A binder to this site on a DUF1993 domain-containing protein from an unclassified Janthinobacterium has to cover a helical patch of alanine and leucine while accommodating the arginines and glutamates around it. The binder here is a nanobody, numbered sequentially along its chain. All structures and binding outcomes below come from a structure prediction model, not from measurement.

Target sequence: MSVYAITIPCFAQMLRSLTTLLAKGEERAQALGFDAQNLLESRLAPDMHTLARQVEFTCTQAQEAVCRLTQQPLPLLETPANMPAARALIARTLELLAAADRAAIDASAQQPVAITLGGGLTFDMTGQEYAVNWATPQFYFHLVTAYNILRHNGVPLGKAEYVQHMFAYARPA

Starting nanobody: DVQLVESGGGLVQPGGSLRLSCAASESISVKYVMAWYRQGPGEQRELVAVIFAEDETDYADSVKGRFTISRDNAKNMVYLLMSNLRPEDTAVYYCNRVLESPWGQGTQVTVSS

The two are predicted to dock like this:
């Protein structure tokens, strides 16, 4: 199993979808005459993170996957404060994924990866276990939450925007 | 190590213009996504302009039509042309690769009536 193939291009295609989702949010805000900033500050529940934080965490999981699977220092990201910043963060993350070393990532499949949480809890895994059991669920959790915040606020989204890449596989009419 | 050095700030009257410069060290390429930010006293740091790898640009609503981001890939430089400046544009201005530490010292822009 290629650890690269199940992470990097998958995260990249979904980050491009996230860009589309945010653009749809901006279009809706303009059409209804409200500040798109209100979408970035929205959340599904009082104790859940804002859309801005969900975008940041989605990008963080993708960037951390590259760093952890290539034994590089973890990135330190800031929360985007406006829509241009959110779009720029996704674009920066896509640049990092495009530059990722496939051979180095695939070589990590059986190498140790450790995740230490606040409070000192540490999870010990191989690179493959990290990719499948941590990086992928965490990335999609935040991505789907971002989708749901936008949808909850009336942005006209559906699965077509979420999996826009699937049209490349469509059977000709 | 200092990776990005901002310059060109100063004191200017309302309606005036300034051109900020960002010199990147050889370890940083400005051909990728680059942005200008600002932070006023007691305020959160705000992205005001971004330039993408394909030279598309975007701006915060507060500066659209007044600010222009550009770059010179050969000189490894990023610029911010600010025109029709207002007192609310007073801030320390920063250049960065997008929301990444560490930040440079920035360059102070003061617009006083």
């Amino acid at each position: 199993m290629s650890v690269y193939a199940i992470t990097i291009p998958c995260f990249a295609q979904m980050l491009r979808s996230l860009t589309t989702l945010l653009a749809k949010g901006e279009e809706r805000a303009q059409a209804l005459g409200f500040d798109a900033q209100n979408l970035l500050e929205s959340r599904l529940a009082p104790d859940m993170h804002t859309l801005a934080r969900q975008v940041e965490f989605t990008c963080t999981q993708a960037q951390e996957a590259v760093c952890r699977l290539t034994q590089q220092p973890l990135p330190l990201l800031e929360t985007p404060a406006n829509m241009p910043a959110a779009r720029a963060l996704i674009a920066r993350t896509l640049e990092l994924l495009a530059a990722a070393d496939r051979a180095a990532i695939d070589a990590s499949a059986q190498q140790p990866v450790a995740i230490t949480l606040g409070g000192g809890l540490t999870f010990d895994m191989t690179g493959q276990e990290y990719a499948v059991n941590w990086a992928t669920p965490q990335f999609y959790f935040h991505l789907v939450t971002a989708y749901n915040i936008l949808r909850h606020n009336g942005v006209p989204l559906g699965k077509a925007e979420y999996v826009q890449h699937m049209f490349a596989y469509a059977r000709p009419a | 190590d200092v990776q990005l050095v901002e310059s060109g700030g100063g004191l200017v009257q309302p309606g005036g213009s300034l051109r900020l410069s960002c010199a990147a060290s050889e370890s940083i390429s400005v051909k990728y996504v680059m942005a200008w930010y600002r932070q006023g006293p007691g305020e959160q740091r705000e992205l005001v302009a971004v330039i993408f790898a394909e030279d598309e640009t975007d701006y915060a609503d507060s500066v659209k039509g007044r600010f222009t981001i550009s770059r010179d890939n050969a000189k490894n430089m990023v610029y911010l042309l600010m025109s029709n400046l207002r007192p609310e544009d007073t801030a320390v201005y920063y250049c960065n690769r997008v929301l990444e530490s560490p930040w440079g010292q920035g360059t102070q822009v003061t617009v006083s009536s």

In the starting model, nanobody Val33, Val50, Phe52 and Val98 cover the target's helical Ala88, Leu89 and Ala91. Salt bridges join nanobody Glu56 and Asp58 to target Arg87, Glu100 to target Arg92, and Arg45 to Glu78 in a target loop.

The first design combines Y32S, F52Y and S101R, and predicted binding is greatly improved. In CDR1, Ser32 hydrogen-bonds to target Glu95, against which the tyrosine only packed. In CDR3, Ser101 only grazed target Leu76, whereas Arg101 forms a salt bridge with target Glu78. In CDR2, Tyr52 keeps target Ala91 but gives up Arg87 and Ala88. The new polar pairings plausibly drive the gain, although no mutation is isolated. All three are carried forward.

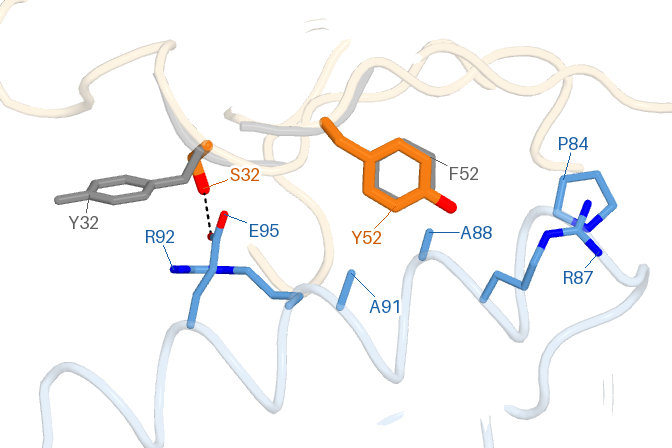
F52Y and Y32S near target Arg87, Ala88, Ala91 and Glu95, with old side chains in gray, new ones in orange and target residues in blue. Here and below, any dashes link polar atoms that lie close in one sampled model; the description keeps to bonds found in a majority of the models.

R97N with L99P is strongly disfavored by the calculation. Nanobody Arg97 had packed against target Arg92 despite their like charges, and Leu99 against target Leu77, Leu89 and Arg92. The variant cannot be placed reliably; lost packing or a proline-distorted CDR3 could be responsible.

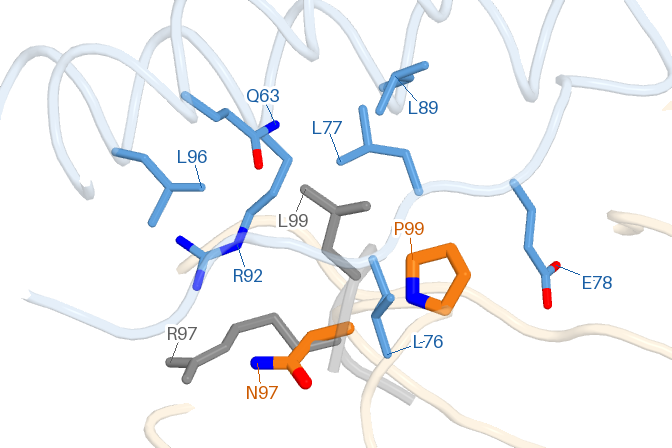
L99P and R97N, overlaid on the earlier pose, near target Leu77, Leu89 and Arg92.

Together, S32Y, V33I and R101N are predicted to diminish binding sharply. They remove the side chains that bond to target Glu95 and Glu78, and enlarge a valine fitted against target Ala88, Ala91, Arg92 and Glu95. No dependable binding mode emerges to distinguish these effects.

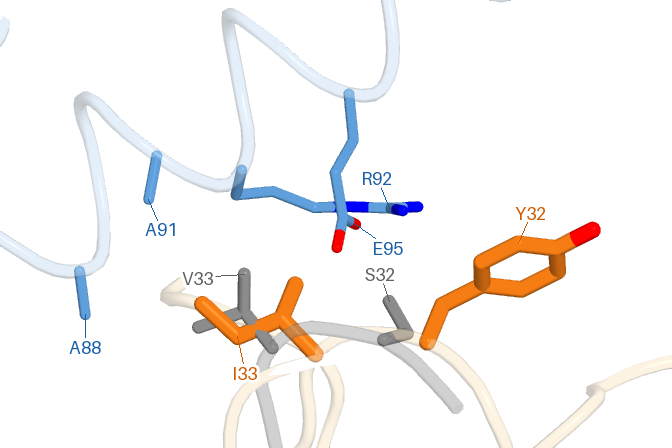
V33I and S32Y near target Ala88, Ala91, Arg92 and Glu95.

With V33T, Y52F and D58Y, predicted binding is greatly reduced and the pose is uncertain. Nanobody Asp58 had packed on target Pro84 and paired with Arg87, a salt bridge tyrosine cannot make. Polarity at position 33, or the missing hydroxyl at 52, may also cost something near target Ala91.

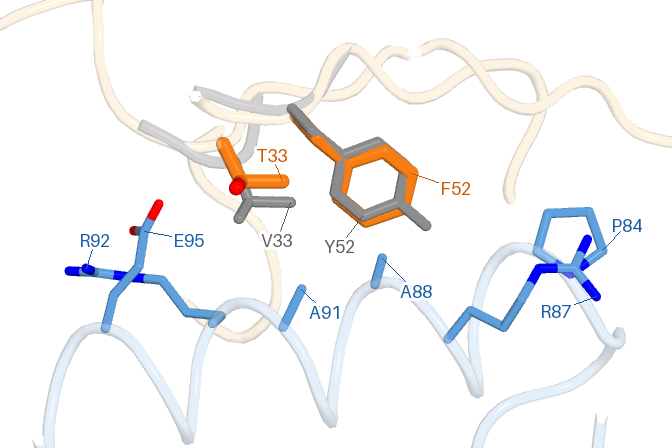
V33T and Y52F, overlaid on the earlier pose, near target Ala88, Ala91 and Glu95.

The pair S32Y and L99Y is disfavored by the calculation. Tyr32 trades the hydrogen bond to target Glu95 for packing. Tyr99 keeps target Leu89 but leaves Leu77 and Arg92 for Glu78, Pro80 and Ala85. Nanobody Val33 loses target Ala88 and Ala91, suggesting that the added bulk shifts the binder on the helix.

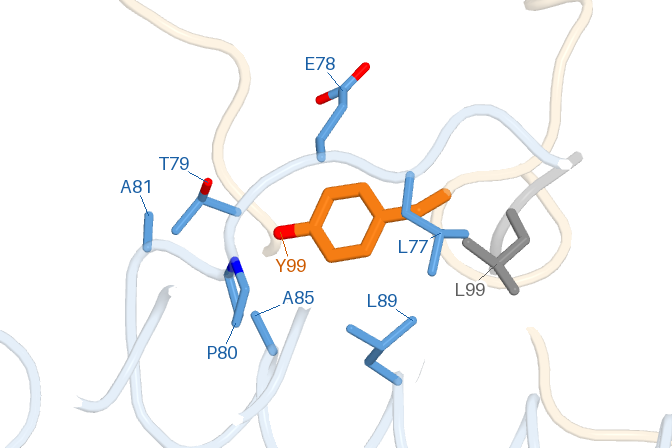
L99Y near target Leu77, Glu78, Pro80, Ala85 and Leu89.

A design carrying S32T, V50R and R101Y shows much reduced predicted binding. Its placement is unresolved, but it puts a long, charged residue where nanobody Val50 met target Ala88, alters the hydrogen-bond partner of target Glu95, and removes the Arg101 salt bridge to target Glu78.

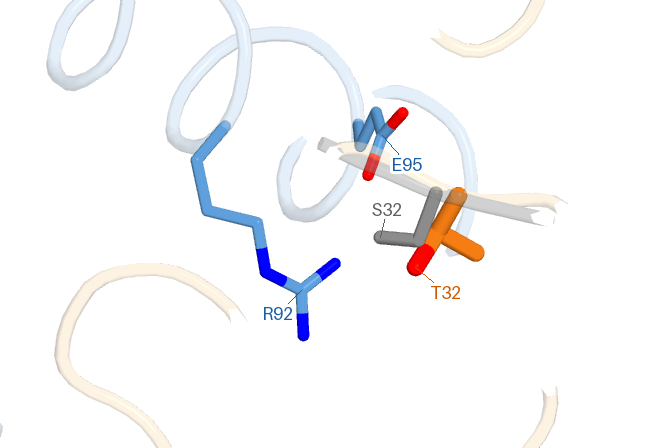
S32T, overlaid on the earlier pose, near target Arg92 and Glu95.

The calculation strongly disfavors Y52G with R97W. Glycine removes the ring covering target Ala91, while tryptophan puts a rigid bulk where a flexible arginine lay against target Arg92. With no trustworthy pose, either could be the cause.

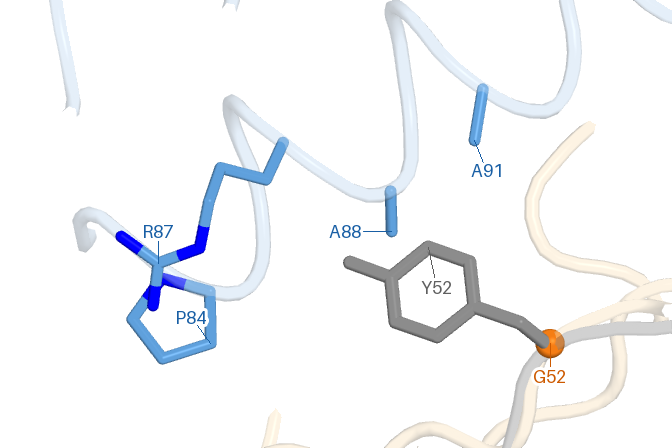
Y52G, overlaid on the earlier pose, near target Ala88 and Ala91.

S32I alone is predicted to diminish binding greatly. Isoleucine cannot replace the hydrogen bond to target Glu95 and only brushes that residue and Arg92. Neighboring nanobody Val33 loses its packing on target Ala88 and Arg92. A branched hydrocarbon seems poorly suited to this charged spot.

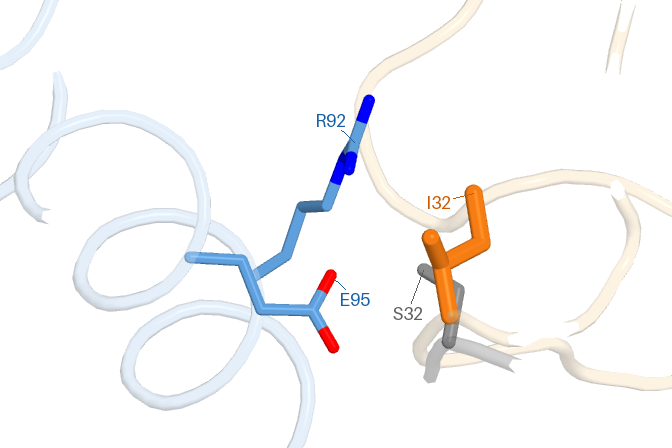
S32I near target Arg92 and Glu95.

With Y59M and L99V, predicted binding is improved. Nanobody position 59 hardly reaches target Pro84 with either side chain. Val99 rests on target Glu78 instead of Leu77, Leu89 and Arg92, while nanobody Val98 picks up target Leu89 and Arg101 picks up Leu76. A smaller residue may let CDR3 settle, but the Ser32 hydrogen bond and some Val33 packing are lost, so contacts explain the gain only partly. This becomes the best design so far.

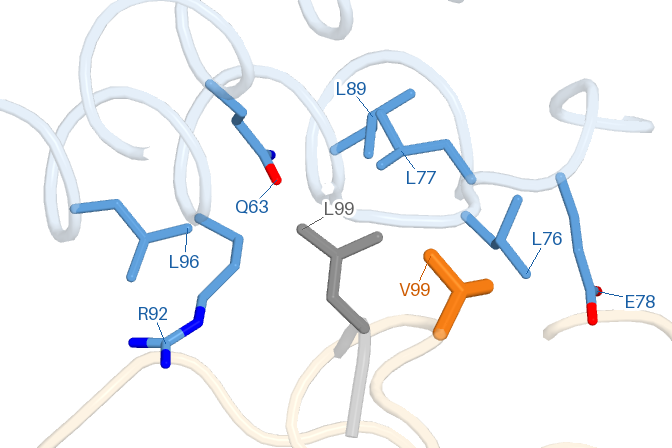
L99V near target Leu77, Glu78, Leu89 and Arg92.

Introducing I28F, S32Y and M59Y leaves predicted binding greatly reduced. Nanobody position 28 has no lasting target contact either way, and position 59 remains marginal. Tyr32 packs on target Glu95, which serine only skimmed in the parent, and Val33 loses target Arg92. Bulk at 32 is a plausible cause, but it is not isolated.

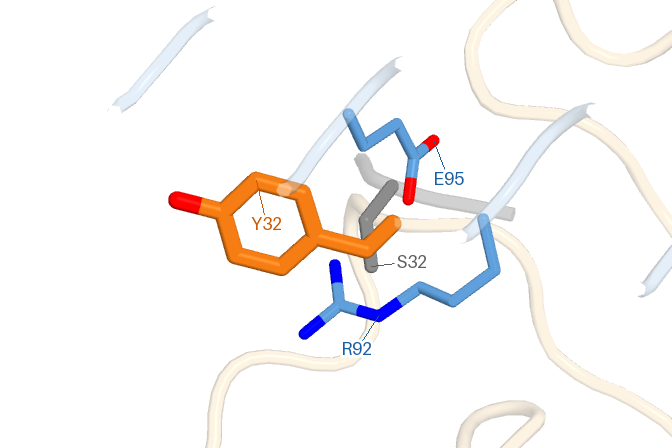
S32Y near target Arg92 and Glu95.

The single mutation V98A is strongly disfavored by the calculation. Alanine keeps target Leu89 and Arg92 but no longer reaches Ala88, which nanobody Val50 also loses. New backbone hydrogen bonds from CDR3 to target Leu76 and Glu78 do not compensate, implying that coverage of the nonpolar patch matters more.

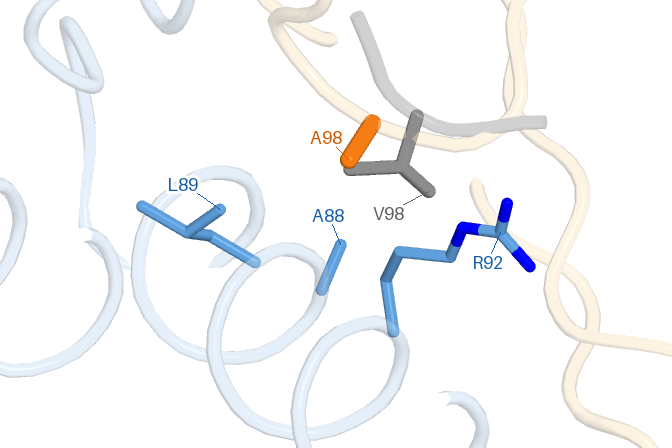
V98A near target Ala88, Leu89 and Arg92.

V99S is predicted to boost binding. Serine gives up valine's packing on target Glu78 and lies only loosely near Gln63, Leu77, Leu89 and Arg92. The benefit appears indirect: nanobody Ser32 now hydrogen-bonds to both target Arg92 and Glu95, and Val33 regains target Ala88, although the Arg45 salt bridge to target Glu78 goes. Ser99 is kept in the best design so far.

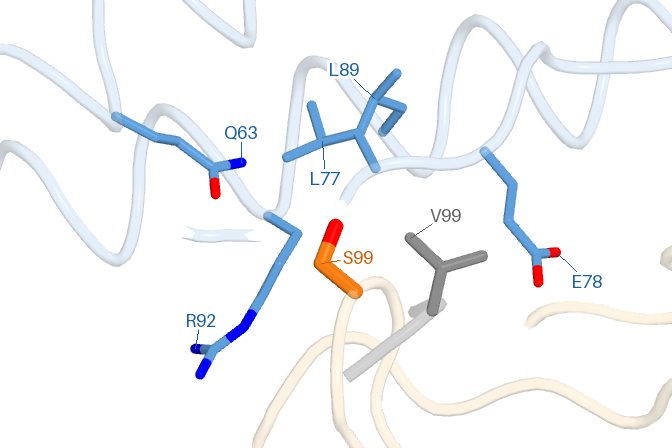
V99S near target Gln63, Leu77, Glu78, Leu89 and Arg92.

Predicted binding is greatly reduced by S99R. Arginine packs on target Leu77, where serine made only light contact. That added contact does not explain the loss, but crowding and a positive charge near target Arg92 could.

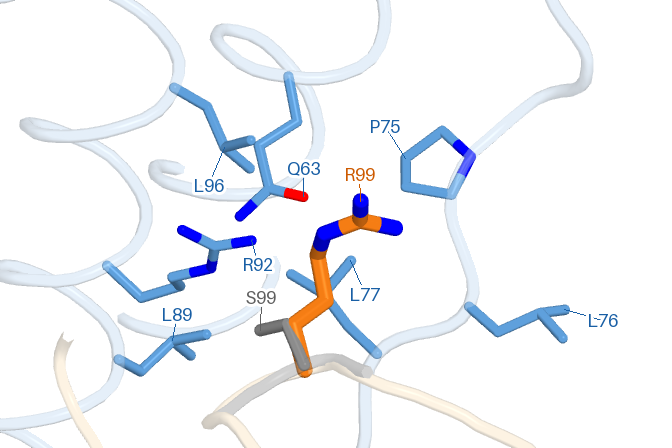
S99R near target Leu77, Leu89 and Arg92.

The combination of S32Y, Y52W and A53N is strongly disfavored and yields no reliable complex. It replaces the serine bridging target Arg92 and Glu95, enlarges the ring on target Ala88 and Ala91, and lengthens a residue at the fringe of target Glu95. Cumulative crowding is one possibility.

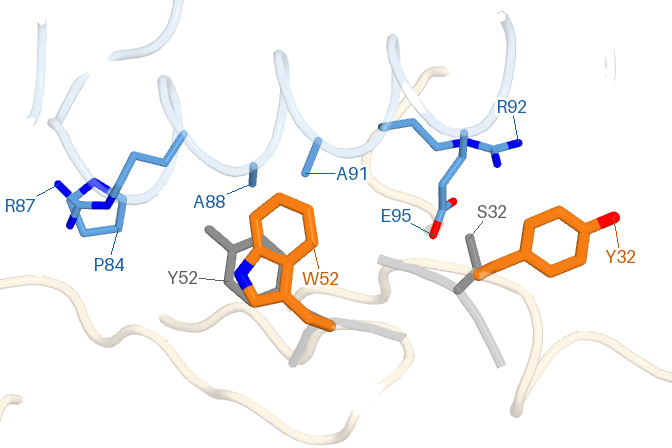
Y52W and S32Y, overlaid on the earlier pose, near target Ala88, Ala91, Arg92 and Glu95.

S32E, Y52F and R97Y together are predicted to diminish binding severely. The pose is again undetermined. Glutamate would bring a like charge beside target Glu95 in place of serine's hydrogen bonds, while the other mutations alter side chains lying on the target's alanines and Arg92.

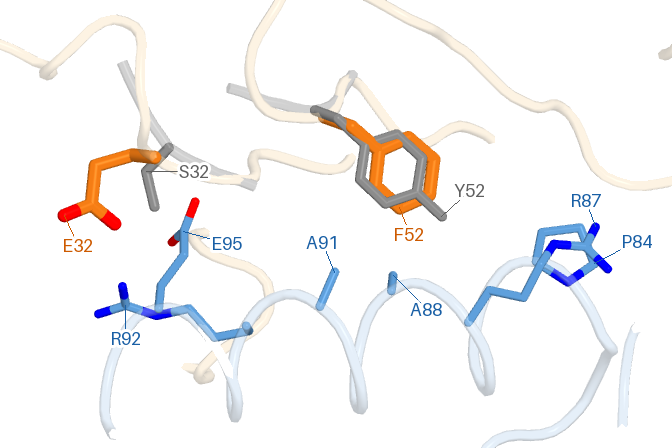
Y52F and S32E, overlaid on the earlier pose, near target Ala88, Ala91, Arg92 and Glu95.

For Y52M, S99Y and R101L, predicted binding is much reduced. Met52 holds target Ala91 but loses Ala88, and Tyr99 presses on target Leu77 and Leu89. Leu101 retains target Leu76 without the salt bridge to Glu78. The added nonpolar contact apparently cannot offset these losses.

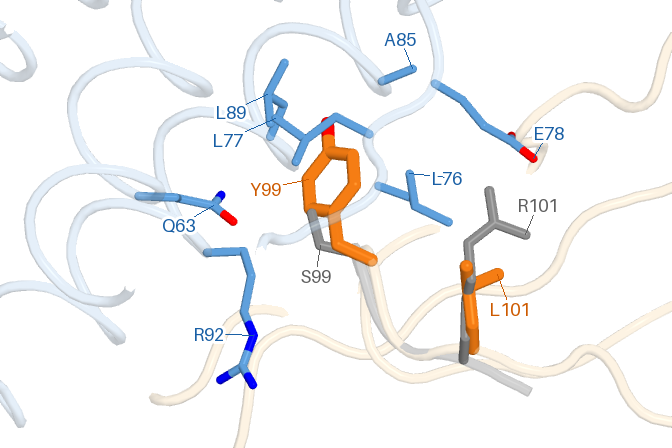
S99Y and R101L near target Leu76, Leu77, Glu78 and Leu89.

On its own, R101E is strongly disfavored by the calculation. Glutamate still packs on target Leu76, but the salt bridge to target Glu78 disappears. Since the packing survives, the result points to the value of positive charge here.

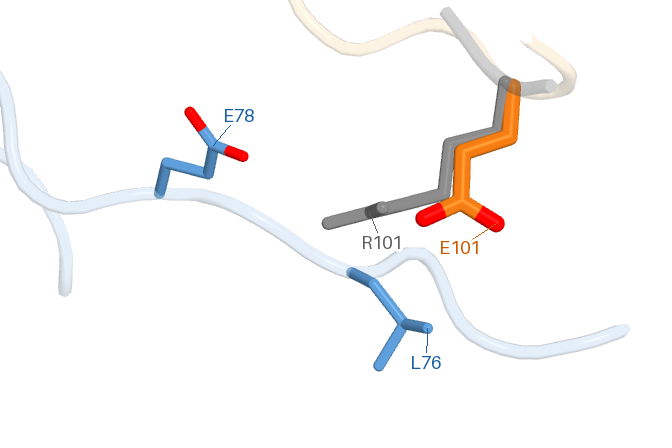
R101E near target Leu76 and Glu78.

With Y52D, predicted binding is reduced. Tyrosine covered target Ala88 and Ala91, whereas aspartate makes no persistent contact. A short, charged side chain seems a poor partner for these methyl groups.

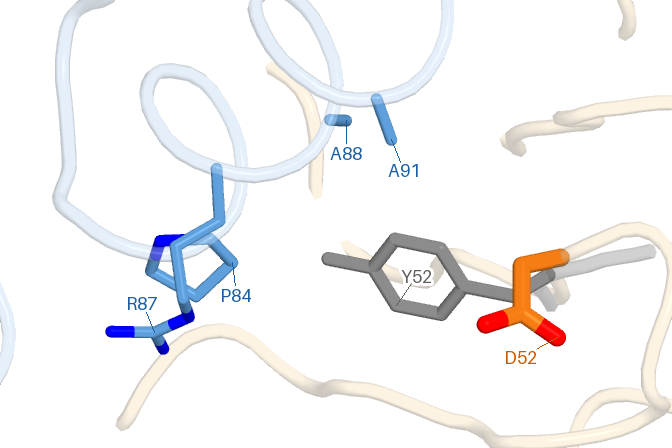
Y52D near target Arg87, Ala88 and Ala91.

The best design overall is the one produced by V99S. It differs from the start by Y32S, F52Y, Y59M, L99S and S101R, with greatly improved predicted binding and a confidently modelled interface.

Final nanobody: DVQLVESGGGLVQPGGSLRLSCAASESISVKSVMAWYRQGPGEQRELVAVIYAEDETDMADSVKGRFTISRDNAKNMVYLLMSNLRPEDTAVYYCNRVSERPWGQGTQVTVSS

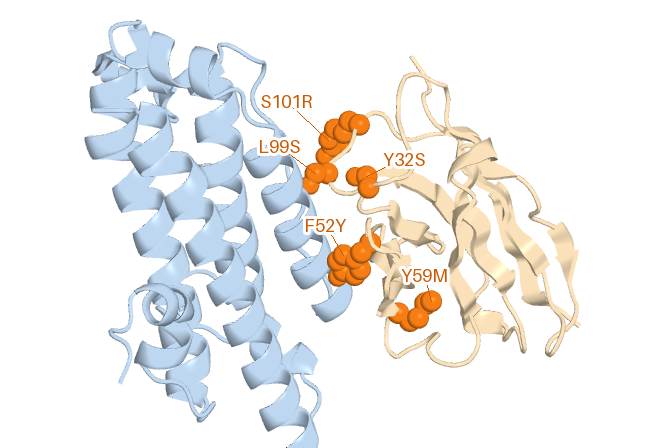
The whole final complex, with the target in pale blue, the nanobody in pale orange and side chains that differ from the start as orange spheres.

Against this target, the predictions favor nonpolar coverage of Ala88 and Ala91, flanked by matched polar partners. Nanobody Val33, Val50, Tyr52 and Val98 provide that coverage, and single mutations support the valine at 98 and the aromatic ring at 52. Position 32 is best served by a small hydroxyl side chain between target Arg92 and Glu95, and position 101 by an arginine facing target Glu78. Position 99 does best when small, with serine preferred to valine.

The model also retains nanobody Asp58 against target Arg87, Glu100 and Arg97 against target Arg92, and Leu47 against target Asn82, Pro84 and Ala85, though none is tested alone. The calculations argue against bulky or hydrophobic residues at 32, large ones at 99, shortening Val98, and negative charge at 52 or 101.